# Mutating a minibinder against molybdenum cofactor biosynthesis protein B

The target is molybdenum cofactor biosynthesis protein B from Devosiaceae.

Target sequence: MFKSERDDKKPFVPLSFFVIAVSDTRTLETDTSGALLKEMIEADGHHVFDRTVVPDVVHQLRARVQGVAADTHIDVIITTGGTGFTGRDVTPEAIEPLFDKRMDGFSVLFHQLSAQNIGTSTIQSRATAGLIGKTFVFCLPGSKGAVRDAWTGILRHQFDYRTKPCNFVEIMPRLQEHLQRLEVEQ

Starting binder sequence: MNEEMREFLREVKEAVKEGRPLDRVDEVMLLQMIDEVREKPDEEAIEILKEVIRVFLEAYGKYDEEFRERYKEFFRYLREVLRELEEEER

Here is the predicted structure of the unmutated complex.
Amino acid sequence: MFKSERDDKKPFVPLSFFVIAVSDTRTLETDTSGALLKEMIEADGHHVFDRTVVPDVVHQLRARVQGVAADTHIDVIITTGGTGFTGRDVTPEAIEPLFDKRMDGFSVLFHQLSAQNIGTSTIQSRATAGLIGKTFVFCLPGSKGAVRDAWTGILRHQFDYRTKPCNFVEIMPRLQEHLQRLEVEQ
Amino acid sequence: MNEEMREFLREVKEAVKEGRPLDRVDEVMLLQMIDEVREKPDEEAIEILKEVIRVFLEAYGKYDEEFRERYKEFFRYLREVLRELEEEER
């Protein structure tokens, strides 16, 4: 259970999310975890730009995430599924090579929360997160429990401009500030 | 701070004039500017901030209904800040 403080003098800033279910077998209609995630995101006042299903195929998932991350209308990508240890679980292999910066702290916090609910079973998941350009990316396990743990315990707080002492919204203008410096010096 | 604020004002005015939408970066920069001016008021900074807010309100008024509904609390916040700044100058 993580402590979260809020500055009620600040406004809520709606963000734009893209949700991807990684599955060989699910459709949008049967993807209950993605549906739950969309519901929670929208209930908090954010926008889900689109929700899709992508097969457990490295090049297809990677290409989709790269394409979405290049879209300036998308602030955050969240994937569900494909984080386990079976031969079909390829989400970290597809996505982690794209990260400009890896967010190891997300994995640590996610597993602390997950362990409270499923104990040692939490190690069977390779939840991961990072930054691609100016787009935050979170790769979650495919269960509804994992999706709820991630959103309610961590992500809803960090994507809330009102969260103290820091949140990801407040640093969005500075994610690529180093590239602006290089252009001027050229 | 005031030089950065003047540059930001110029950039958002240009974006609106060219029909380019204001983005997440612009929104958060405005919010941080509001916080900084409230903490450390300066006569020039207040005037720049008022003008930036007016540009945002004008731009958002041209967006479609779905966008305006999603952002209505943000618009209300901006209007309240602007009203507060105008009353403090009188």

All structures and outcomes here are computed predictions, not laboratory measurements.

## Y71H

The mutation Y71H, in binder helix 4, is predicted to be neutral. Y71 rests against target P14 and hydrogen-bonds to its backbone, whereas histidine keeps only the packing. Binder R24 also loses its hydrogen bond to P14, R70 its packing there, and D35 its hydrogen bond to target Y161. None of these contacts appears essential in this setting. The starting design remains the parent sequence, which changes only when a variant surpasses it.

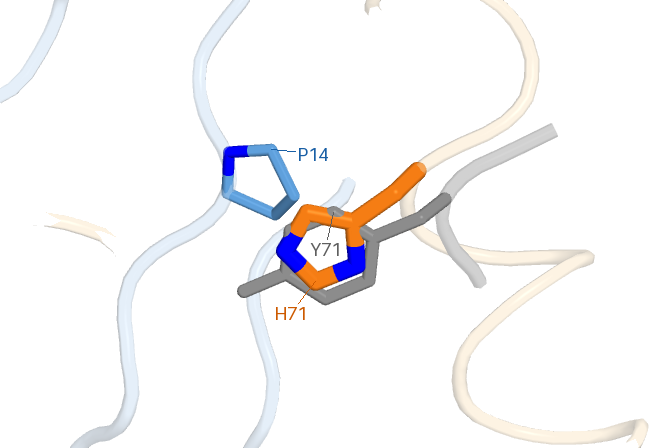
Y71H beside target P14, with the old side chain in gray, the new one in orange and the target in blue. In every panel, a dashed line is a polar contact in that particular model; some don't hold up in repeat predictions, and the text doesn't count them.

## Y77M

With Y77M in helix 4, the modelled interface deteriorates sharply. Methionine still lies against target P11, as tyrosine does. Binder D35 loses its bond to target Y161, but that also happens in the neutral Y71H variant. A likelier explanation is shape: a flat aromatic ring offers proline a broad, rigid surface that a flexible chain cannot match.

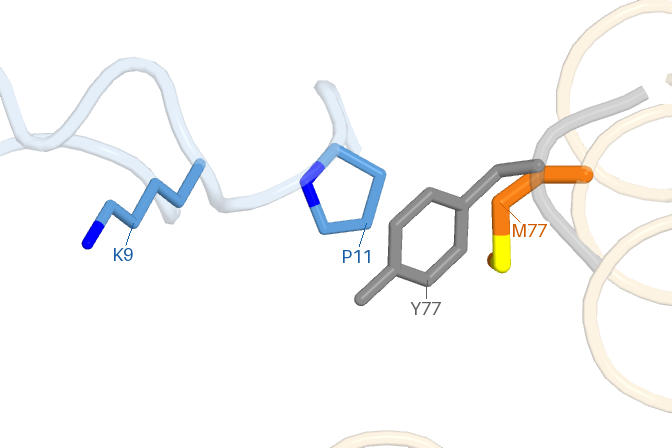
Y77M with target K9 and P11.

## R70G

Predicted binding is reduced by R70G, also in helix 4. The arginine lies along target P14 and H47 and hydrogen-bonds to H47. Glycine only grazes P14, and the bond from binder D35 to target Y161 disappears again. Removing the side chain probably leaves this loop surface uncovered, and glycine may also loosen the helix.

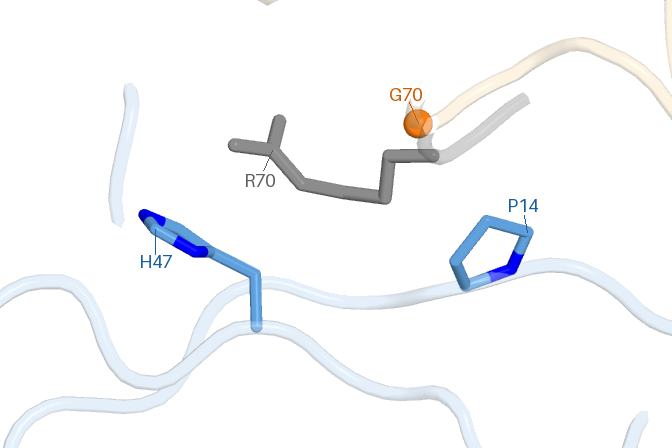
R70G with target P14 and H47.

## E66L

The helix 4 variant E66L is inferior by the score. E66 makes only glancing contact with target H47, and leucine finds no lasting partner. So small a change in contacts does not explain the result.

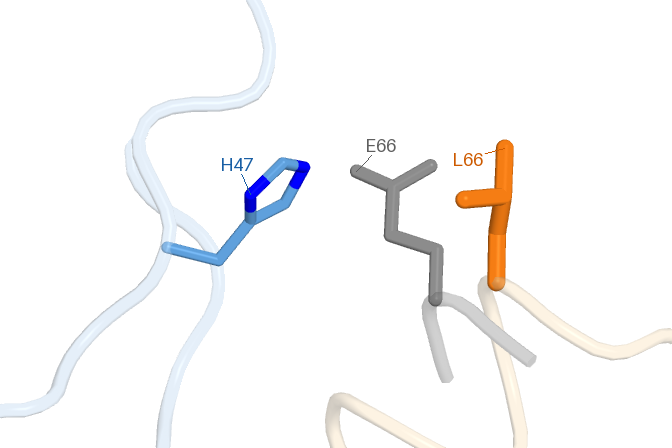
E66L near target H47.

## L31Y

In binder helix 2, L31Y is predicted to be severely damaging. The parent's leucine nestles against target P11 and Y161, but with tyrosine the binder can no longer be placed reliably on the target. The larger, stiffer side chain may not fit the space beside these two rings.

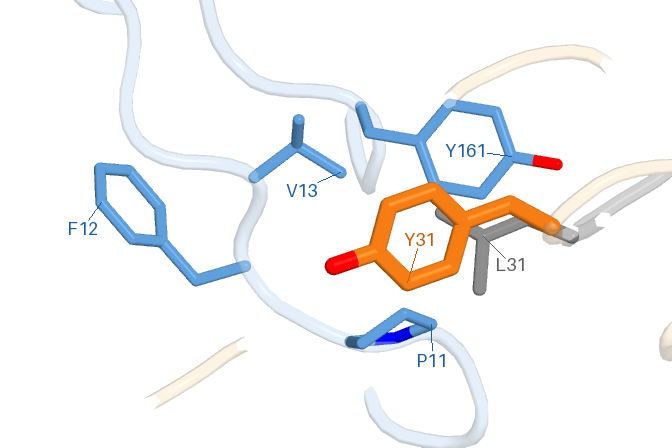
L31Y among target P11, F12, V13 and Y161.

## L31K

L31K greatly reduces predicted binding. Where leucine makes nonpolar contact with target P11 and Y161, lysine leaves the whole arrangement of the complex uncertain. Burying a charge here would presumably be costly. Together, the two substitutions suggest that position 31 needs both moderate size and hydrophobic character.

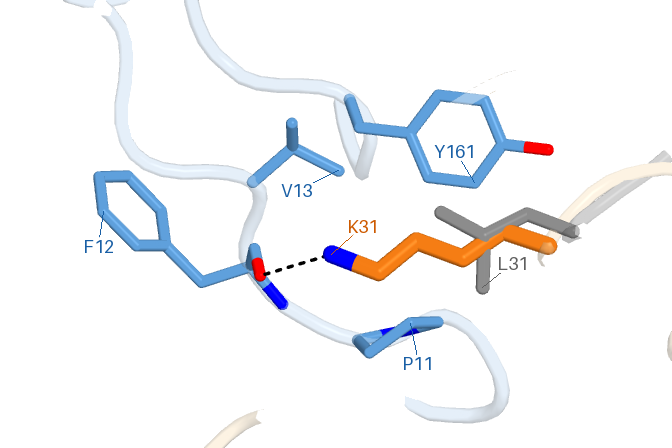
L31K among target P11, F12, V13 and Y161.

## R24Y and D35A

Combining R24Y and D35A in helix 2 is predicted to be strongly deleterious. In the parent sequence, R24 forms a salt bridge with target D75, hydrogen-bonds to the P14 backbone and leans on L15 and M172. Binder D35 pairs with target K10 and hydrogen-bonds to Y161. The variant has no dependable binding geometry, so the effect of a bulky ring at position 24 cannot be separated from the removal of either charged side chain.

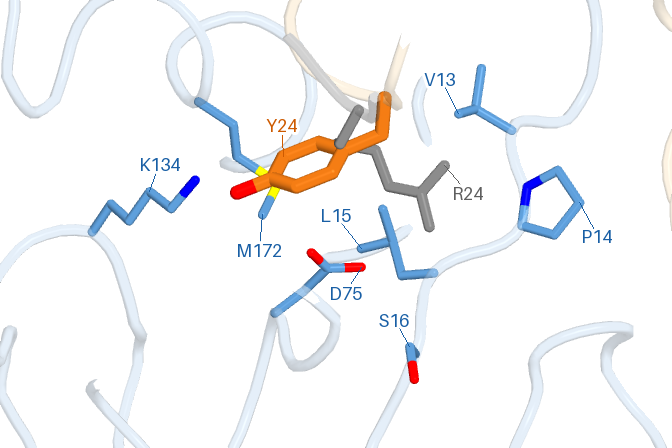
R24Y with nearby target residues, including P14, L15, D75 and M172.

## Q32R

The modelled interface deteriorates with Q32R in helix 2. Glutamine hydrogen-bonds to the backbone of target E170, whereas arginine merely brushes Y161, E170, P173 and R174. The longer side chain may overshoot the backbone partner, and its positive charge may sit poorly near target R174.

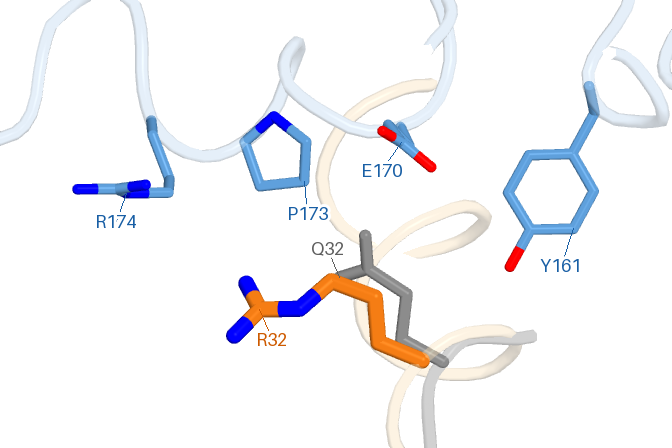
Q32R with target Y161, E170, P173 and R174.

## R38W and Y77F

R38W in helix 2 and Y77F in helix 4 together leave predicted binding essentially unchanged. R38 has only a marginal contact with target K9, and tryptophan makes no persistent one. Phenylalanine preserves the packing against target P11, while binder D35 loses its bond to Y161. Set beside Y77M, this suggests that the ring at position 77 matters more than the hydroxyl. Neither mutation is carried forward.

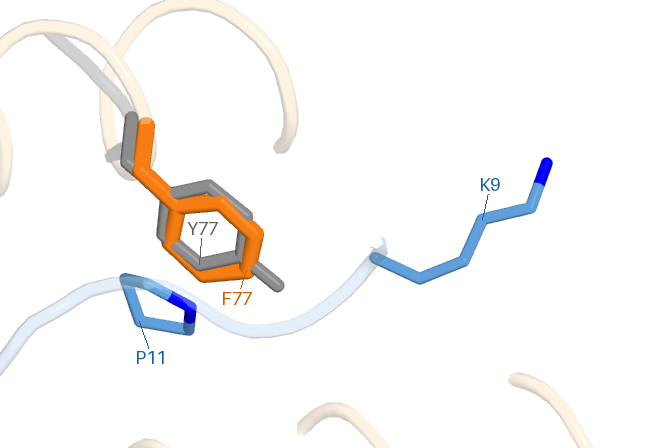
Y77F with target K9 and P11.

## R38S and Y77I

The pair R38S and Y77I is far inferior by the score. Serine makes no regular target contact, and isoleucine scarcely reaches target P11. At target P14, binder R70 loses its packing and Y71 its backbone hydrogen bond. Loss of the aromatic ring would fit the earlier variants at position 77, although a contribution from R38S cannot be excluded.

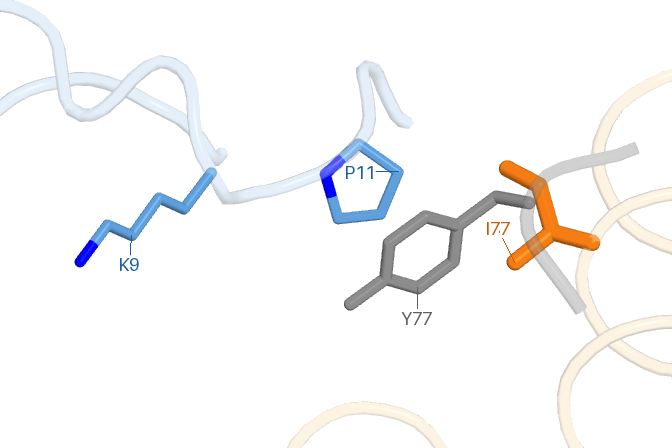
Y77I with target K9 and P11.

## R24K and D35Y

R24K with D35Y is predicted to be damaging. Lysine keeps the hydrogen bond to the target P14 backbone and lies against V13, L15, D75 and M172, but lacks arginine's salt bridge. Tyrosine at position 35 gives up the interactions with target K10 and Y161, and binder Q32 loses its bond to E170. Several polar contacts go at once, so neither mutation can be singled out.

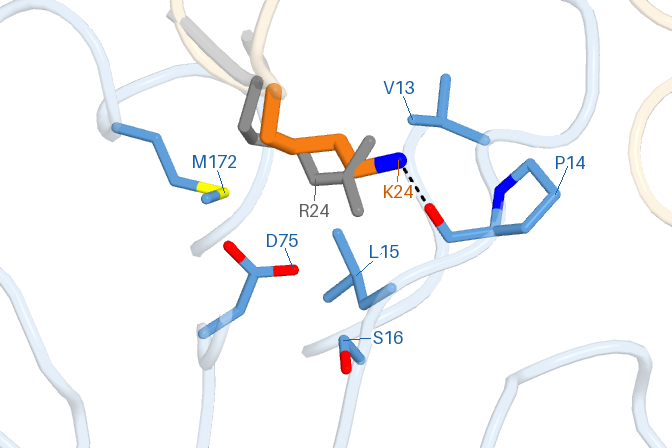
R24K with nearby target residues, including V13, P14, L15, D75 and M172.

## E73D

The modelled interface improves with E73D in helix 4. Neither glutamate nor aspartate holds a consistent target contact here. Elsewhere, binder V28 loses its packing against target V169, and D35 its bond to Y161, so the contacts do not account for the gain. The mutation, which keeps the charge and shortens the side chain by one carbon, joins the parent sequence.

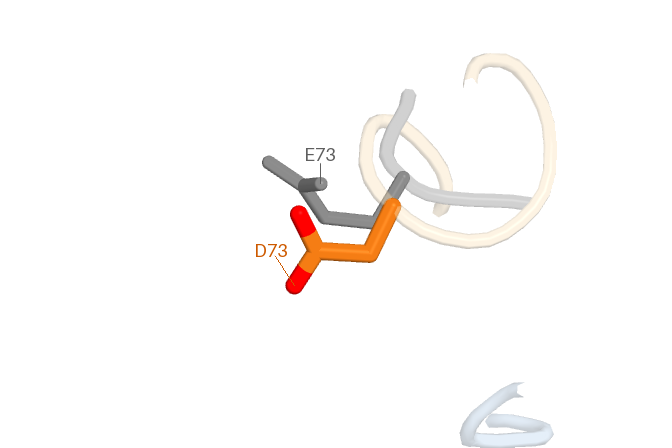
E73D, with no target residue close enough to be drawn.

## R70E

On the parent sequence carrying D73, R70E is predicted to be highly deleterious. Glutamate retains none of arginine's contacts with target P14 and H47, and neighboring Y71 stops packing against P14. Helix 2 regains contacts, from V28 to target V169 and from D35 to K10 and Y161, but these do not compensate. As with R70G, the inference is that arginine helps seat helix 4 on the target's loops.

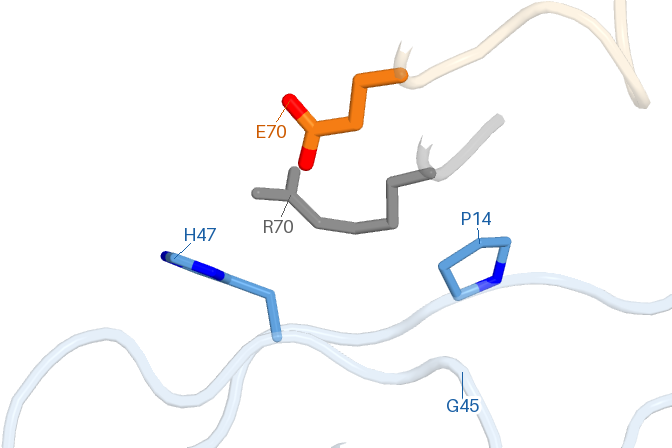
R70E with target P14, G45 and H47.

## V25A and Y77N

Predicted binding falls steeply when V25A in helix 2 is combined with Y77N. Alanine still meets target P173, but asparagine lets go of P11, and binder R70 and Y71 both lose their packing against P14. A new salt bridge from binder D23 to target K134 and restored contact between V28 and target V169 are not enough. The losses cluster on helix 4, which hints at the small, polar N77, though the variant does not isolate it.

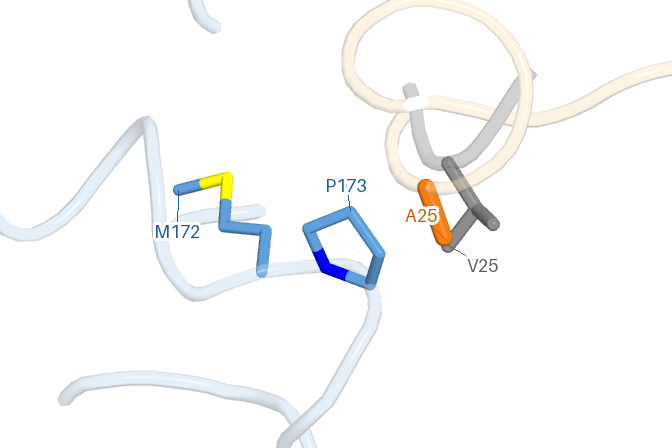
V25A with target M172 and P173.

## D35Y and F74L

Together, D35Y and F74L make the modelled interface deteriorate markedly. In the current parent, D35 only skims target K10 and Y161, and tyrosine now settles against K10. In helix 4, F74 lightly touches target P11 and F12, whereas leucine has no stable contact, and binder R70 loses its packing against P14. F74 may help support this face of the binder, but both variants containing D35Y fare poorly, so either mutation could be responsible.

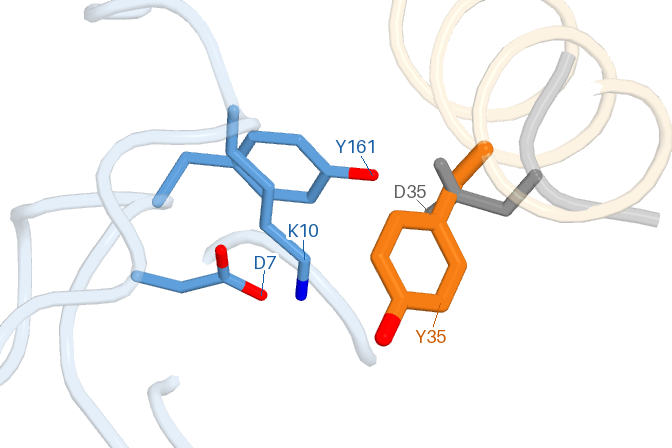
D35Y with target D7, K10 and Y161.

## V28W and L31W

The double mutation V28W and L31W is predicted to be very damaging. In the parent, V28 sits against target E170 and P173, and L31 against P11 and Y161. With tryptophans on adjacent turns of helix 2, no trustworthy placement of the binder emerges. Overcrowding is a plausible cause and agrees with L31Y, although V28W is not tested alone.

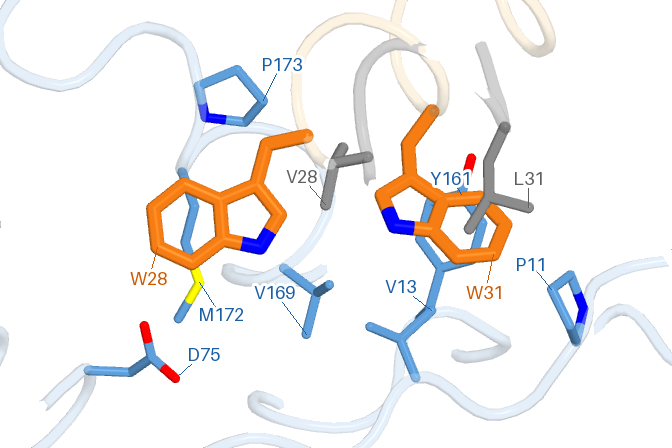
V28W and L31W with nearby target residues, including P11, Y161, V169 and P173.

## E11H and R24A

E11H in helix 1, together with R24A, is predicted to be beneficial, and both mutations are kept. Binder position 11 has no sustained target contact before or after. Alanine at position 24 gives up the salt bridge to target D75 and the hydrogen bond to P14, and only grazes V13, P14, L15, D75 and M172. Meanwhile, binder V25 gains packing against target M172, and V28 regains it against V169.

A small residue may let helix 2 settle more snugly, which would fit the poor outcomes of variants carrying the larger tyrosine or lysine there. Every change at position 24 comes with a second mutation, however, so the credit belongs to the pair.

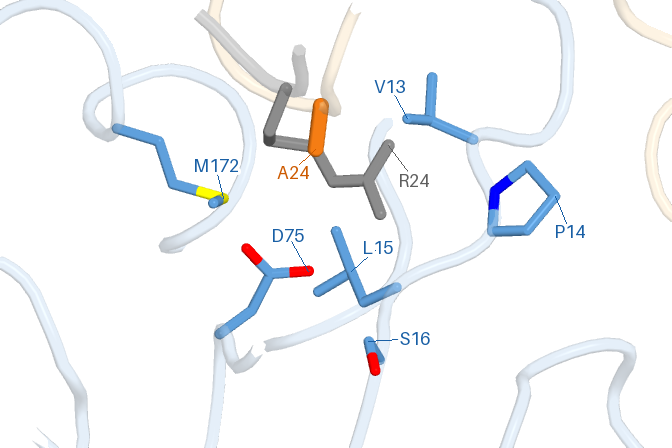
R24A with nearby target residues, including V13, P14, L15, D75 and M172.

## E11H, R24A and E73D together

The best design carries E11H, R24A and E73D. It is far superior to the start by the score, and its interface is predicted with confidence. In this complex, binder D73 hydrogen-bonds to the backbone of target F12, a contact not established when E73D first appears.

Final binder sequence: MNEEMREFLRHVKEAVKEGRPLDAVDEVMLLQMIDEVREKPDEEAIEILKEVIRVFLEAYGKYDEEFRERYKDFFRYLREVLRELEEEER

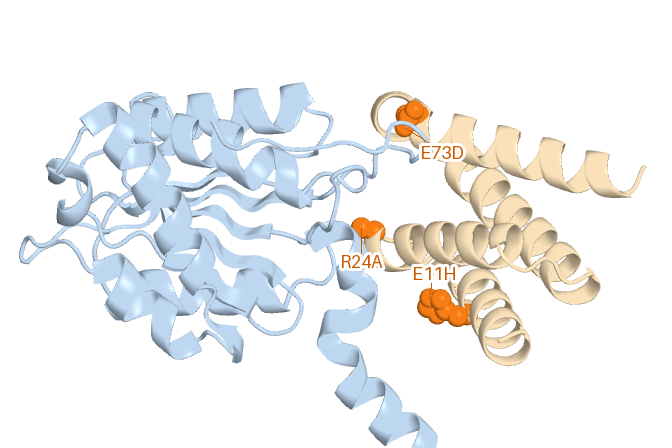
The final complex, with the target in pale blue, the binder in pale orange and the side chains that differ from the start as orange spheres.

## What this target wants from a binder

The predictions favor two helices that cover target P11, P14 and P173. On binder helix 2, they favor nonpolar side chains of modest bulk: V25, V28 and M29 gather around target P173, and L31 fits against P11 and Y161. Binder Q32 adds a hydrogen bond to the target E170 backbone.

On helix 4, they favor an aromatic ring at position 77 against target P11, and arginine at 70 across P14 and H47. Position 71 accepts tyrosine or histidine against P14, and aspartate is preferred to glutamate at 73.

The starting salt bridges from binder R24 and D35 appear dispensable, and alanine at 24 is favored at least alongside E11H. The predictions argue against added bulk or charge at 31, arginine at 32, leucine at 66, glycine or glutamate at 70, and a nonaromatic side chain at 77.